Side-chain substitutions in a nanobody designed against the Obg OCT domain

A protein surface that mixes charged and nonpolar groups poses a double problem: a binder must cover the nonpolar side chains without stripping water from charges that it cannot pair. The OCT domain of the GTPase Obg from Mesoplasma florum presents such a surface, with acidic and basic residues lying among leucines and aromatic rings on its helices and strands.

Target sequence: RLEEDEEDIQIINKGNGRWEVAGDTIYKIYQKFPITTDDNLLLFNEKLKKSGVYDMLRERGVGAGDIVKVFEYELEWMD

Starting nanobody (VHH) sequence: DVQLQASGGGSVQAGGSLRLSCVASQNEYDVDLSGWYRQVPGSQRERVALIQQAYREKAGSVEGRFTISRDNAKNSIYLQMNNLKPEDSAVYYCRASLSQQYWGQGTQVTVSS

Folding the sequences together gives this model.
């Protein structure tokens, strides 16, 4: 039973418009596409989009101008 | 198969500003424009800024002097370049996202001291 998956995406509100995203789903994407080349960064961003984390951040109340950190990668939310 | 048109380059004094624009010239093609890159002859292309549907790269590439933005109604992305320095001189390219590596034709930026 090793493939039994739970969507493990953790969103942490650090206050002051700062958020952190973690969890096994995100870690597995990072292991496959480490942010060390531009091509990997684009693929990481595509997989991050596909993971559903954008919708989860929206549900948690992320707003325009907030900073979201995913490992060493920082994003400025625009929505 | 998609042509990207980058424009807005030119010559400017150090400390000046330029605004680059990029539009996909192939109508009807759903191209997800994703960023700006720059290249000087003899060097590899360097990432300047990335933008996605819901967010843009926070990293202060070029020390926060450049800001990427997007206008979905015009299928365009922009790069606002402030406080330009001679080392910013390069050909600037826009890039479409996805597995196909489409770049614009580039626009030359020349910053004189």
């Amino acid at each position: 039973r090793l493939e039994e998956d739970e969507e493990d995406i953790q969103i942490i509100n650090k206050g002051n418009g700062r958020w952190e995203v973690a969890g096994d789903t995100i870690y597995k994407i990072y292991q496959k596409f480490p942010i060390t080349t531009d091509d990997n960064l684009l693929l990481f961003n595509e997989k991050l989009k596909k993971s559903g984390v954008y919708d989860m951040l929206r549900e948690r109340g992320v707003g325009a101008g907030d900073i979201v950190k995913v490992f060493e990668y920082e994003l400025e939310w625009m929505d | 198969d998609v042509q990207l048109q980058a424009s807005g380059g030119g010559s400017v004094q150090a400390g000046g500003s330029l605004r680059l624009s990029c539009v996909a010239s192939q109508n009807e093609y759903d191209v997800d424009l994703s960023g700006w890159y720059r290249q000087v002859p003899g060097s590899q292309r360097e990432r300047v800024a990335l933008i996605q549907q819901a967010y843009r790269e926070k990293a202060g590439s070029v020390e926060g002097r450049f800001t990427i933005s997007r206008d979905n109604a015009k299928n365009s992305i922009y790069l606002q370049m402030n406080n330009l320095k001679p080392e910013d001189s390069a050909v600037y390219y826009c890039r479409a996202s996805l597995s196909q590596q489409y770049w614009g034709q580039g626009t030359q930026v020349t910053v004189s001291s």

Every structure here is predicted, and every binding outcome is inferred from those models rather than measured. Residues are numbered sequentially along each chain, not by an antibody scheme, and belong to the binder unless attributed to the target. Each mutant is compared with its parent, the best design up to that point.

Q52→S alters CDR2 of the starting design, which has no reliably modelled pose and hence no assignable contacts. In terms of binding the target, the substitution is predicted to make the binder superior to the parent, and it is carried forward. A pose emerges, although S52 only grazes target M78. The gain may come from removing a longer side chain that obstructs the loop's approach.

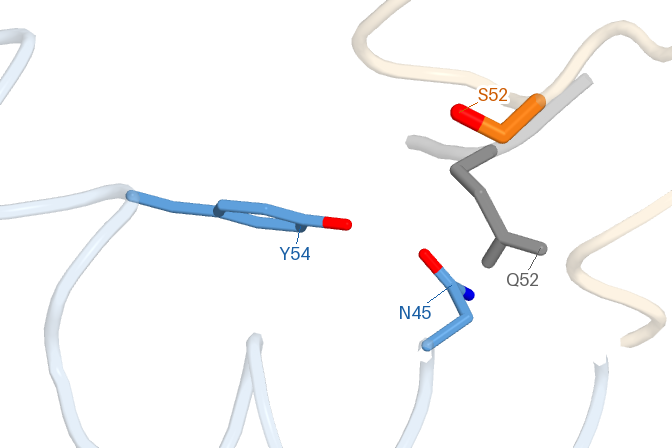
Q52→S near target N45 and Y54, with the old side chain gray, the new one orange and target residues blue. The close-ups each come from a single predicted structure, whose polar contacts are dashed; some don't hold up in repeat predictions, and the text doesn't count them.

D32→F replaces a CDR1 aspartate that forms a salt bridge with target K49. This mutant is predicted to be a far weaker binder than the parent and is discarded. It cannot be placed on the target with confidence, suggesting that this parent relies on the charge pair and that a phenyl ring does not compensate here.

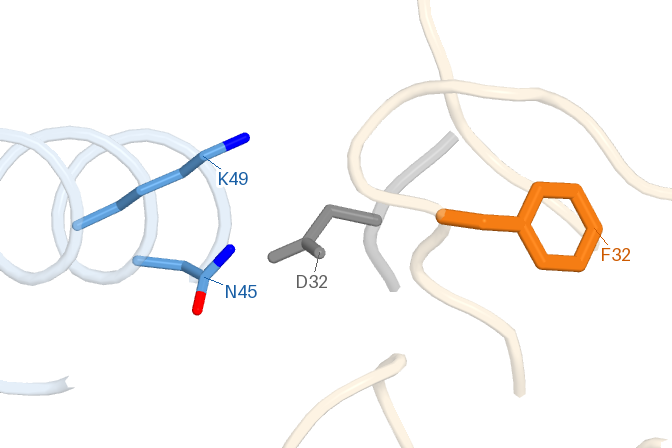
D32→F, with target N45 and K49.

Y55→G removes a CDR2 side chain that hydrogen-bonds to target N45 and lies against target N45, Y54, L75 and W77. Binding-wise, the mutant is severely impaired in the prediction. No dependable pose remains, probably because glycine leaves a largely hydrophobic patch uncovered and loosens the loop.

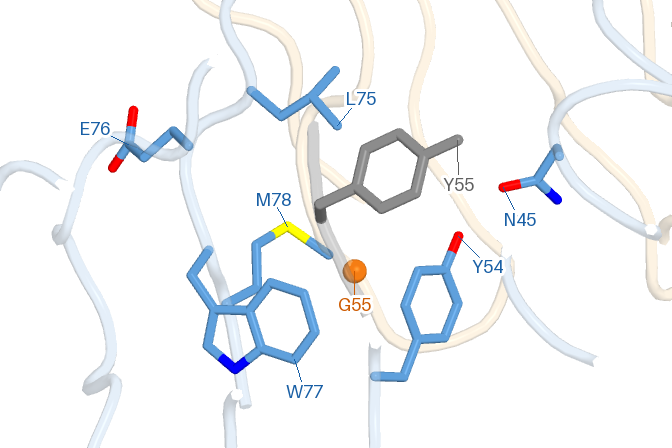
Y55→G laid onto the parent's pose, with target N45, Y54, L75 and W77.

L33→Q/R56→K/E57→I/L98→S spans all three CDRs. In the parent, L33 touches target L41 and N45, E57 hydrogen-bonds to target Y73, and L98 rests on target D38 and L42. R56 contacts target M78 and holds target E76 through both a backbone hydrogen bond and a salt bridge. Together, the substitutions are expected to make binding far inferior to the parent's. The complex becomes uncertain, and no single change can be blamed.

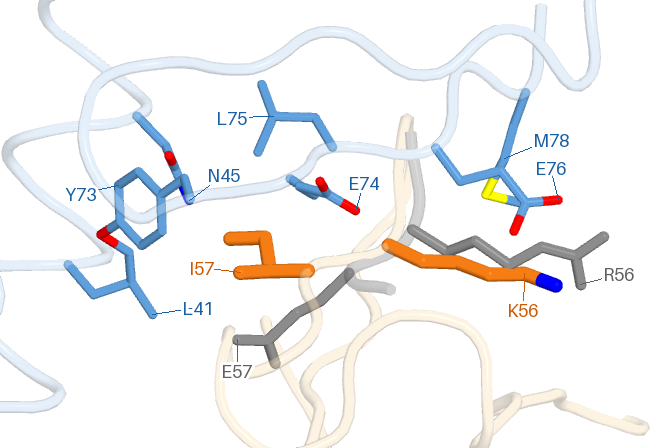
R56→K and E57→I, with target Y73, L75, E76 and M78.

D32→S/L33→Q/R56→L/L98→G changes the salt-bridge partners of target K49 and E76, along with the leucines that cover target D38, L41, L42 and N45. The mutant is computed to be a much weaker binder than the parent. It finds no settled pose, plausibly because charge pairing and nonpolar contact are reduced at once.

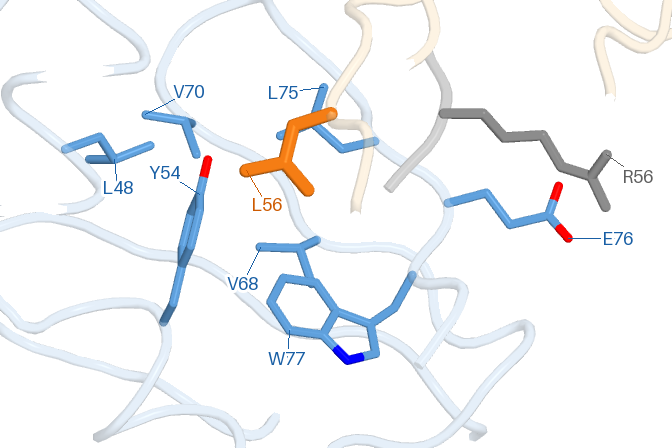
R56→L laid onto the parent's pose, with target L75, E76 and W77.

L33→Q/Y55→F puts an amide in place of the leucine against target L41 and N45, and removes the hydroxyl from the tyrosine that hydrogen-bonds to target N45. Predicted binding is improved, and this mutant becomes the parent. Q33 hydrogen-bonds to target N45 and the backbone of target L42, while F55 stays against target N45, Y54 and L75. Framework R47 replaces R95 as the salt-bridge partner of target D38. Glutamine may take over the tyrosine's polar role, though the two substitutions are not separated.

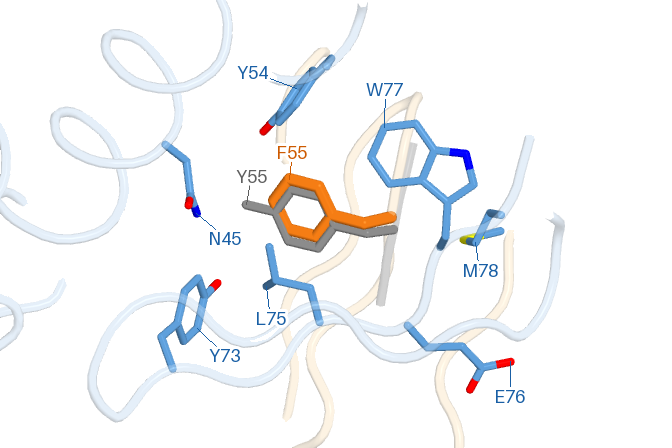
Y55→F, with target N45, Y54, L75 and W77.

Q33→Y/S52→H places rings where Q33 hydrogen-bonds to target L42 and N45 and where S52 brushes target M78. In terms of binding, the pair is predicted to make the design inferior to the parent. Y33 hydrogen-bonds to target D38 instead, H52 lies against target L42 and N45, and F55 loses contact with target N45. The bulkier residues seem a poor exchange for glutamine's hydrogen bonds to the helix.

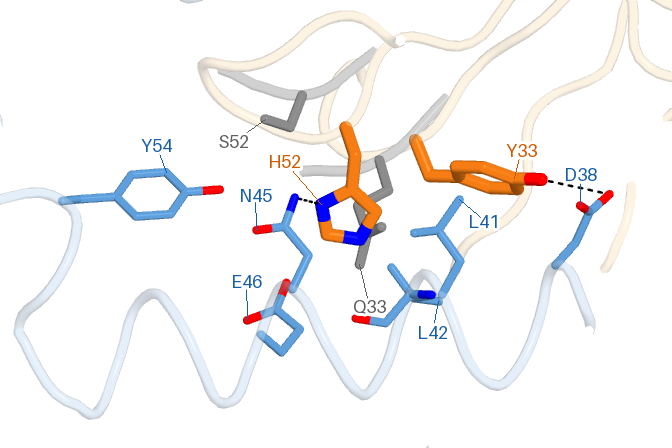
Q33→Y and S52→H, with target D38, L42 and N45.

D32→F/Q53→G/A54→S/E57→I acts on a parent in which D32 no longer has a persistent contact. Q53 grazes target D79, E57 touches target Y73, and A54 sits against target Y54 and W77 while pairing its backbone with that of target M78. The mutant is predicted to be a stronger binder, and all four substitutions are kept. F32 lies across target L42, N45 and E46, and I57 against target L41 and L75. S54 retains the alanine's contacts and adds a backbone hydrogen bond with target Y54, which G53 only skims. Broader nonpolar contact probably helps. Phenylalanine may now be acceptable at position 32 because there is no salt bridge to lose.

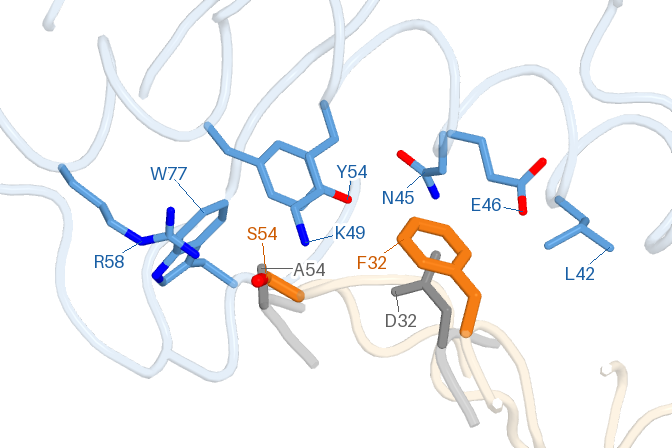
A54→S and D32→F, with target L42, N45, E46, Y54 and W77.

F55→K/R56→Y replaces the ring seated among target N45, Y54, V68, L75 and W77, and the arginine paired with target E76. Binding-wise, the mutant is modelled as greatly impaired, with no trustworthy pose. The cost of burying a lysine charge among nonpolar residues is a likely cause, although Y56 may contribute.

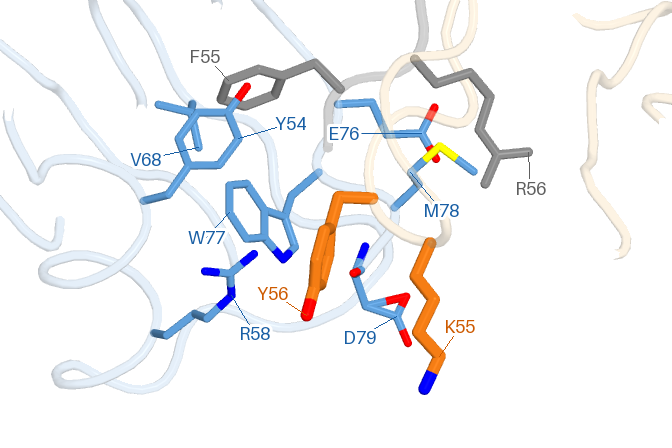
F55→K and R56→Y laid onto the parent's pose, with target Y54, V68, E76 and W77.

L98→G/Q101→S shortens two CDR3 residues, of which L98 now has no lasting contact and Q101 hydrogen-bonds to target D39. The pair is expected to make binding superior to the parent's and is carried forward. G98 just reaches target L42, S101 makes no consistent contact, and F55 leaves target N45. These contacts do not explain the gain.

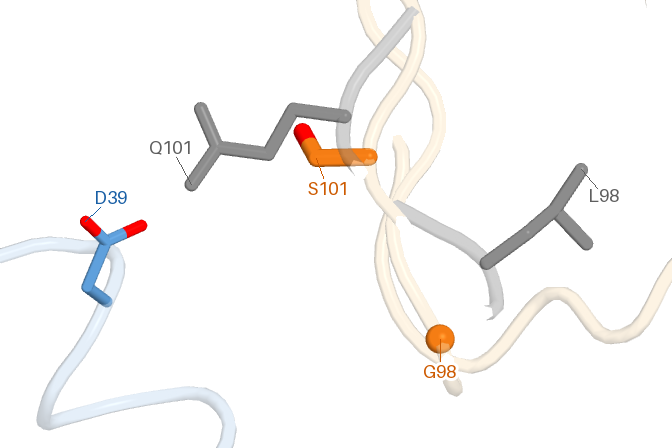
Q101→S and L98→G, with target D39.

F55→Y/R56→I restores a hydroxyl to the ring against target Y54, V68, L75 and W77, and removes the charge paired with target E76. The mutant is predicted to be a far weaker binder than the parent. Its placement is unreliable, which could reflect the added polar group, the branched isoleucine or both.

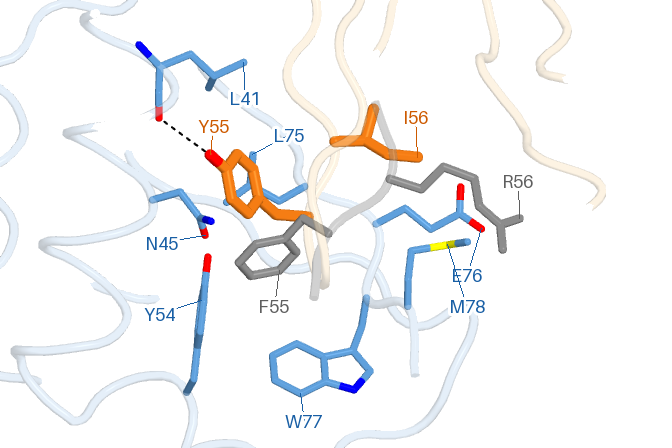
F55→Y and R56→I, with target Y54, L75, E76 and W77.

Y29→D changes a CDR1 residue that has no stable contact with the target. Computed binding is essentially unchanged, and the parent is retained. D29 is equally unengaged, and although F55 picks up contact with target E76, position 29 appears to lie outside the interface.

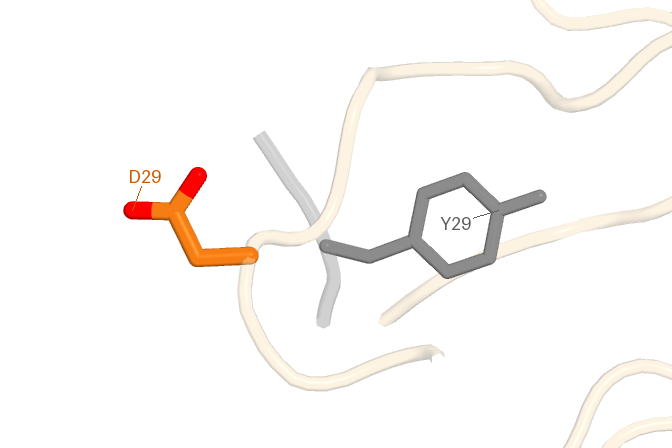
Y29→D, with the parent laid onto the mutant's pose and no target residue near enough to draw.

F55→Y alone adds a hydroxyl to the ring that contacts target Y54, V68, L75 and W77. In terms of binding, it is predicted to make the design far inferior to the parent. No convincing pose survives, so this substitution could by itself account for the result of F55→Y/R56→I. Tyrosine is accommodated in an earlier parent, where it hydrogen-bonds to target N45. The remodelled interface may leave its hydroxyl without room or a partner.

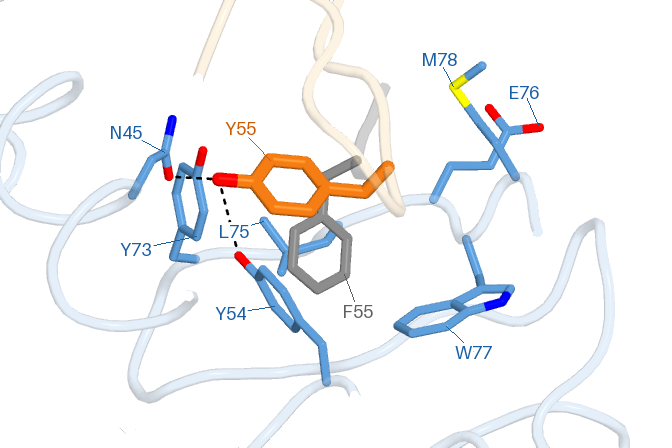
F55→Y, with target N45, Y54, L75 and W77.

I51→V/R56→K makes conservative changes to the isoleucine against target M78 and the arginine paired with target E76. The mutant is modelled as a weaker binder than the parent. V51 still touches target M78, and K56 keeps both the backbone hydrogen bond and the salt bridge, but S54 loses its hydrogen bond and packing with target D79. A small shift of CDR2, caused by either substitution, may be responsible.

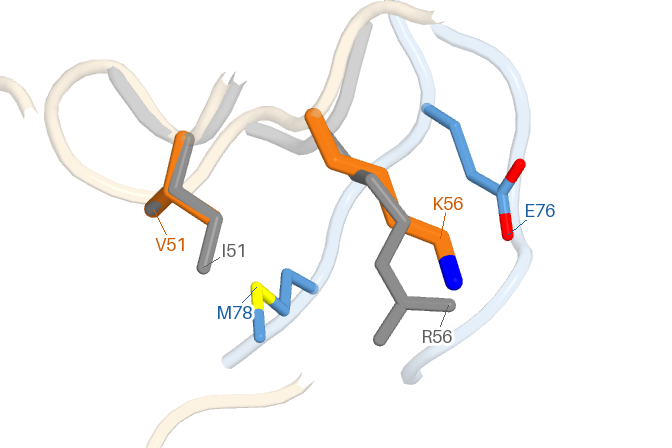
R56→K and I51→V, with target E76 and M78.

F32→I/S52→N replaces the ring lying on target N45 and E46, and the serine that now touches target L41 and hydrogen-bonds to target N45. Binding-wise, the mutant is predicted to be severely impaired, and its pose is undefined. Asparagine may crowd position 52, consistent with the results for glutamine and histidine there, but loss of the flat F32 ring could matter as much.

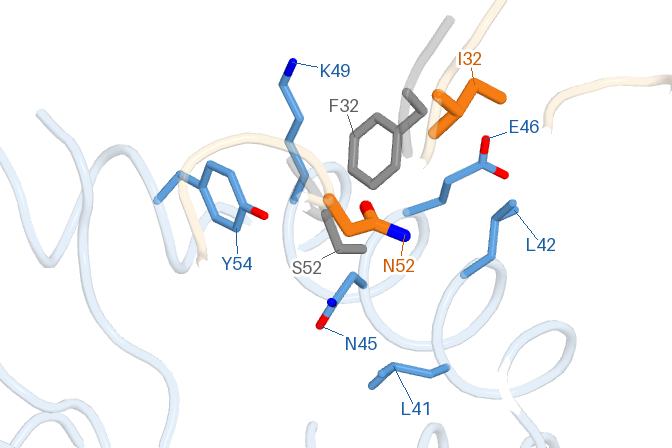
S52→N and F32→I, with target L41, N45 and E46.

Q33→N/L50→T shortens the amide that hydrogen-bonds to the backbone of target D38 and L42, and replaces the leucine resting on target D38. The pair is expected to make binding far inferior to the parent's. N33 still touches target L42 but hydrogen-bonds to target E46 instead, T50 makes no sustained contact, and framework Y37 loses its hydrogen bond to target D38. Both new side chains may be too short to hold this part of the helix.

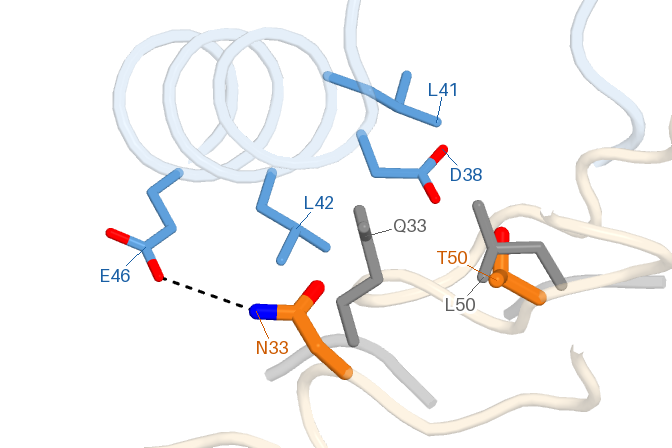
Q33→N and L50→T, with target D38, L41, L42 and E46.

Q33→P/L50→V/I51→V/G53→P alters the same two helix contacts, plus I51 against target M78 and G53 at the edge of target Y54. The mutant is computed to be a much weaker binder than the parent. The pose shifts: V50 meets target L41 and P53 meets target N45, while P33 disengages and F32 leaves target N45 and E46. Proline cannot supply glutamine's hydrogen bonds and may also distort the loops.

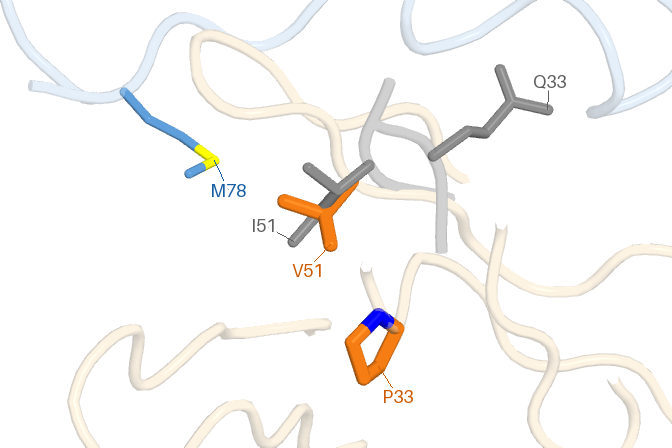
Q33→P and I51→V, with the parent laid onto the mutant's pose and target M78 drawn.

R56→L/S99→D replaces the arginine paired with target E76 and a CDR3 serine that has no regular contact. Predicted binding is about the same, and the parent is kept. L56 loses the salt bridge but preserves the packing and backbone hydrogen bond with target E76, while D99 stays unengaged and E63 comes near the like charge of target E76. Backbone pairing thus seems to matter more than charge at position 56.

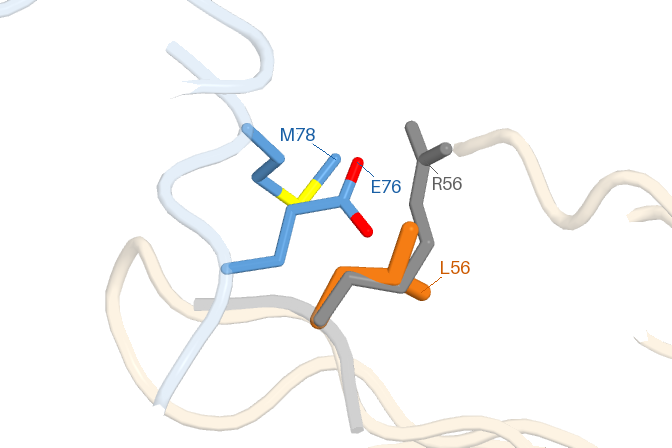
R56→L, with target E76 and M78.

The best design overall is D32→F/L33→Q/Q52→S/Q53→G/A54→S/Y55→F/E57→I/L98→G/Q101→S. It has a confidently modelled interface and is predicted to bind far better than the starting nanobody.

Final sequence: DVQLQASGGGSVQAGGSLRLSCVASQNEYDVFQSGWYRQVPGSQRERVALISGSFRIKAGSVEGRFTISRDNAKNSIYLQMNNLKPEDSAVYYCRASGSQSYWGQGTQVTVSS

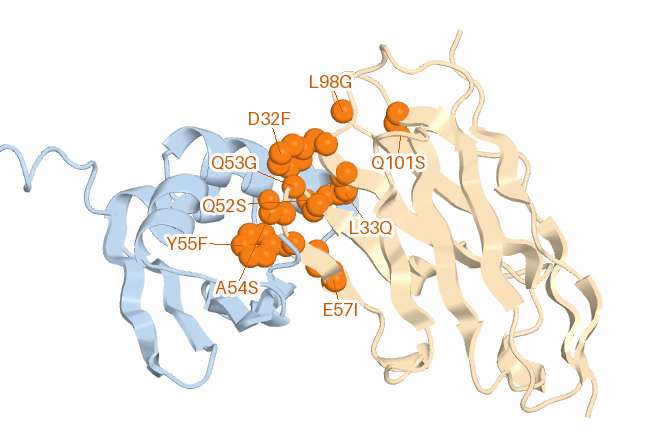
The whole final complex, with the target pale blue, the binder pale orange and side chains that differ from the start as orange spheres.

The predictions favor an interface centred on CDR2, with the backbones of residues 54 and 56 paired to target M78 and E76. Phenylalanine at 55 covers target Y54, V68, L75 and W77, and isoleucines at 51 and 57 extend the nonpolar contact to target M78, L41 and L75. Small residues suit positions 52 to 54, with the serines hydrogen-bonding to target N45 and D79. Position 56 accepts arginine and, in the final background, apparently leucine.

Along the target's helix, the models favor phenylalanine at 32, leucine at 50, and a glutamine at 33 that reaches the backbone of target D38 and L42. Acidic groups find partners in residues never varied here: Y37 and R47 for target D38, R95 for target D39, and R70 for target D79.

The predictions argue against glycine or lysine at 55, and against even tyrosine once the surrounding interface is remodelled. They also disfavor larger residues at 52 and, on the evidence of combined substitutions only, shorter ones at 33 and 50 or prolines at 33 and 53. These preferences depend on context, as positions 32 and 55 show, so a side chain is best judged within the pose that its neighbours establish.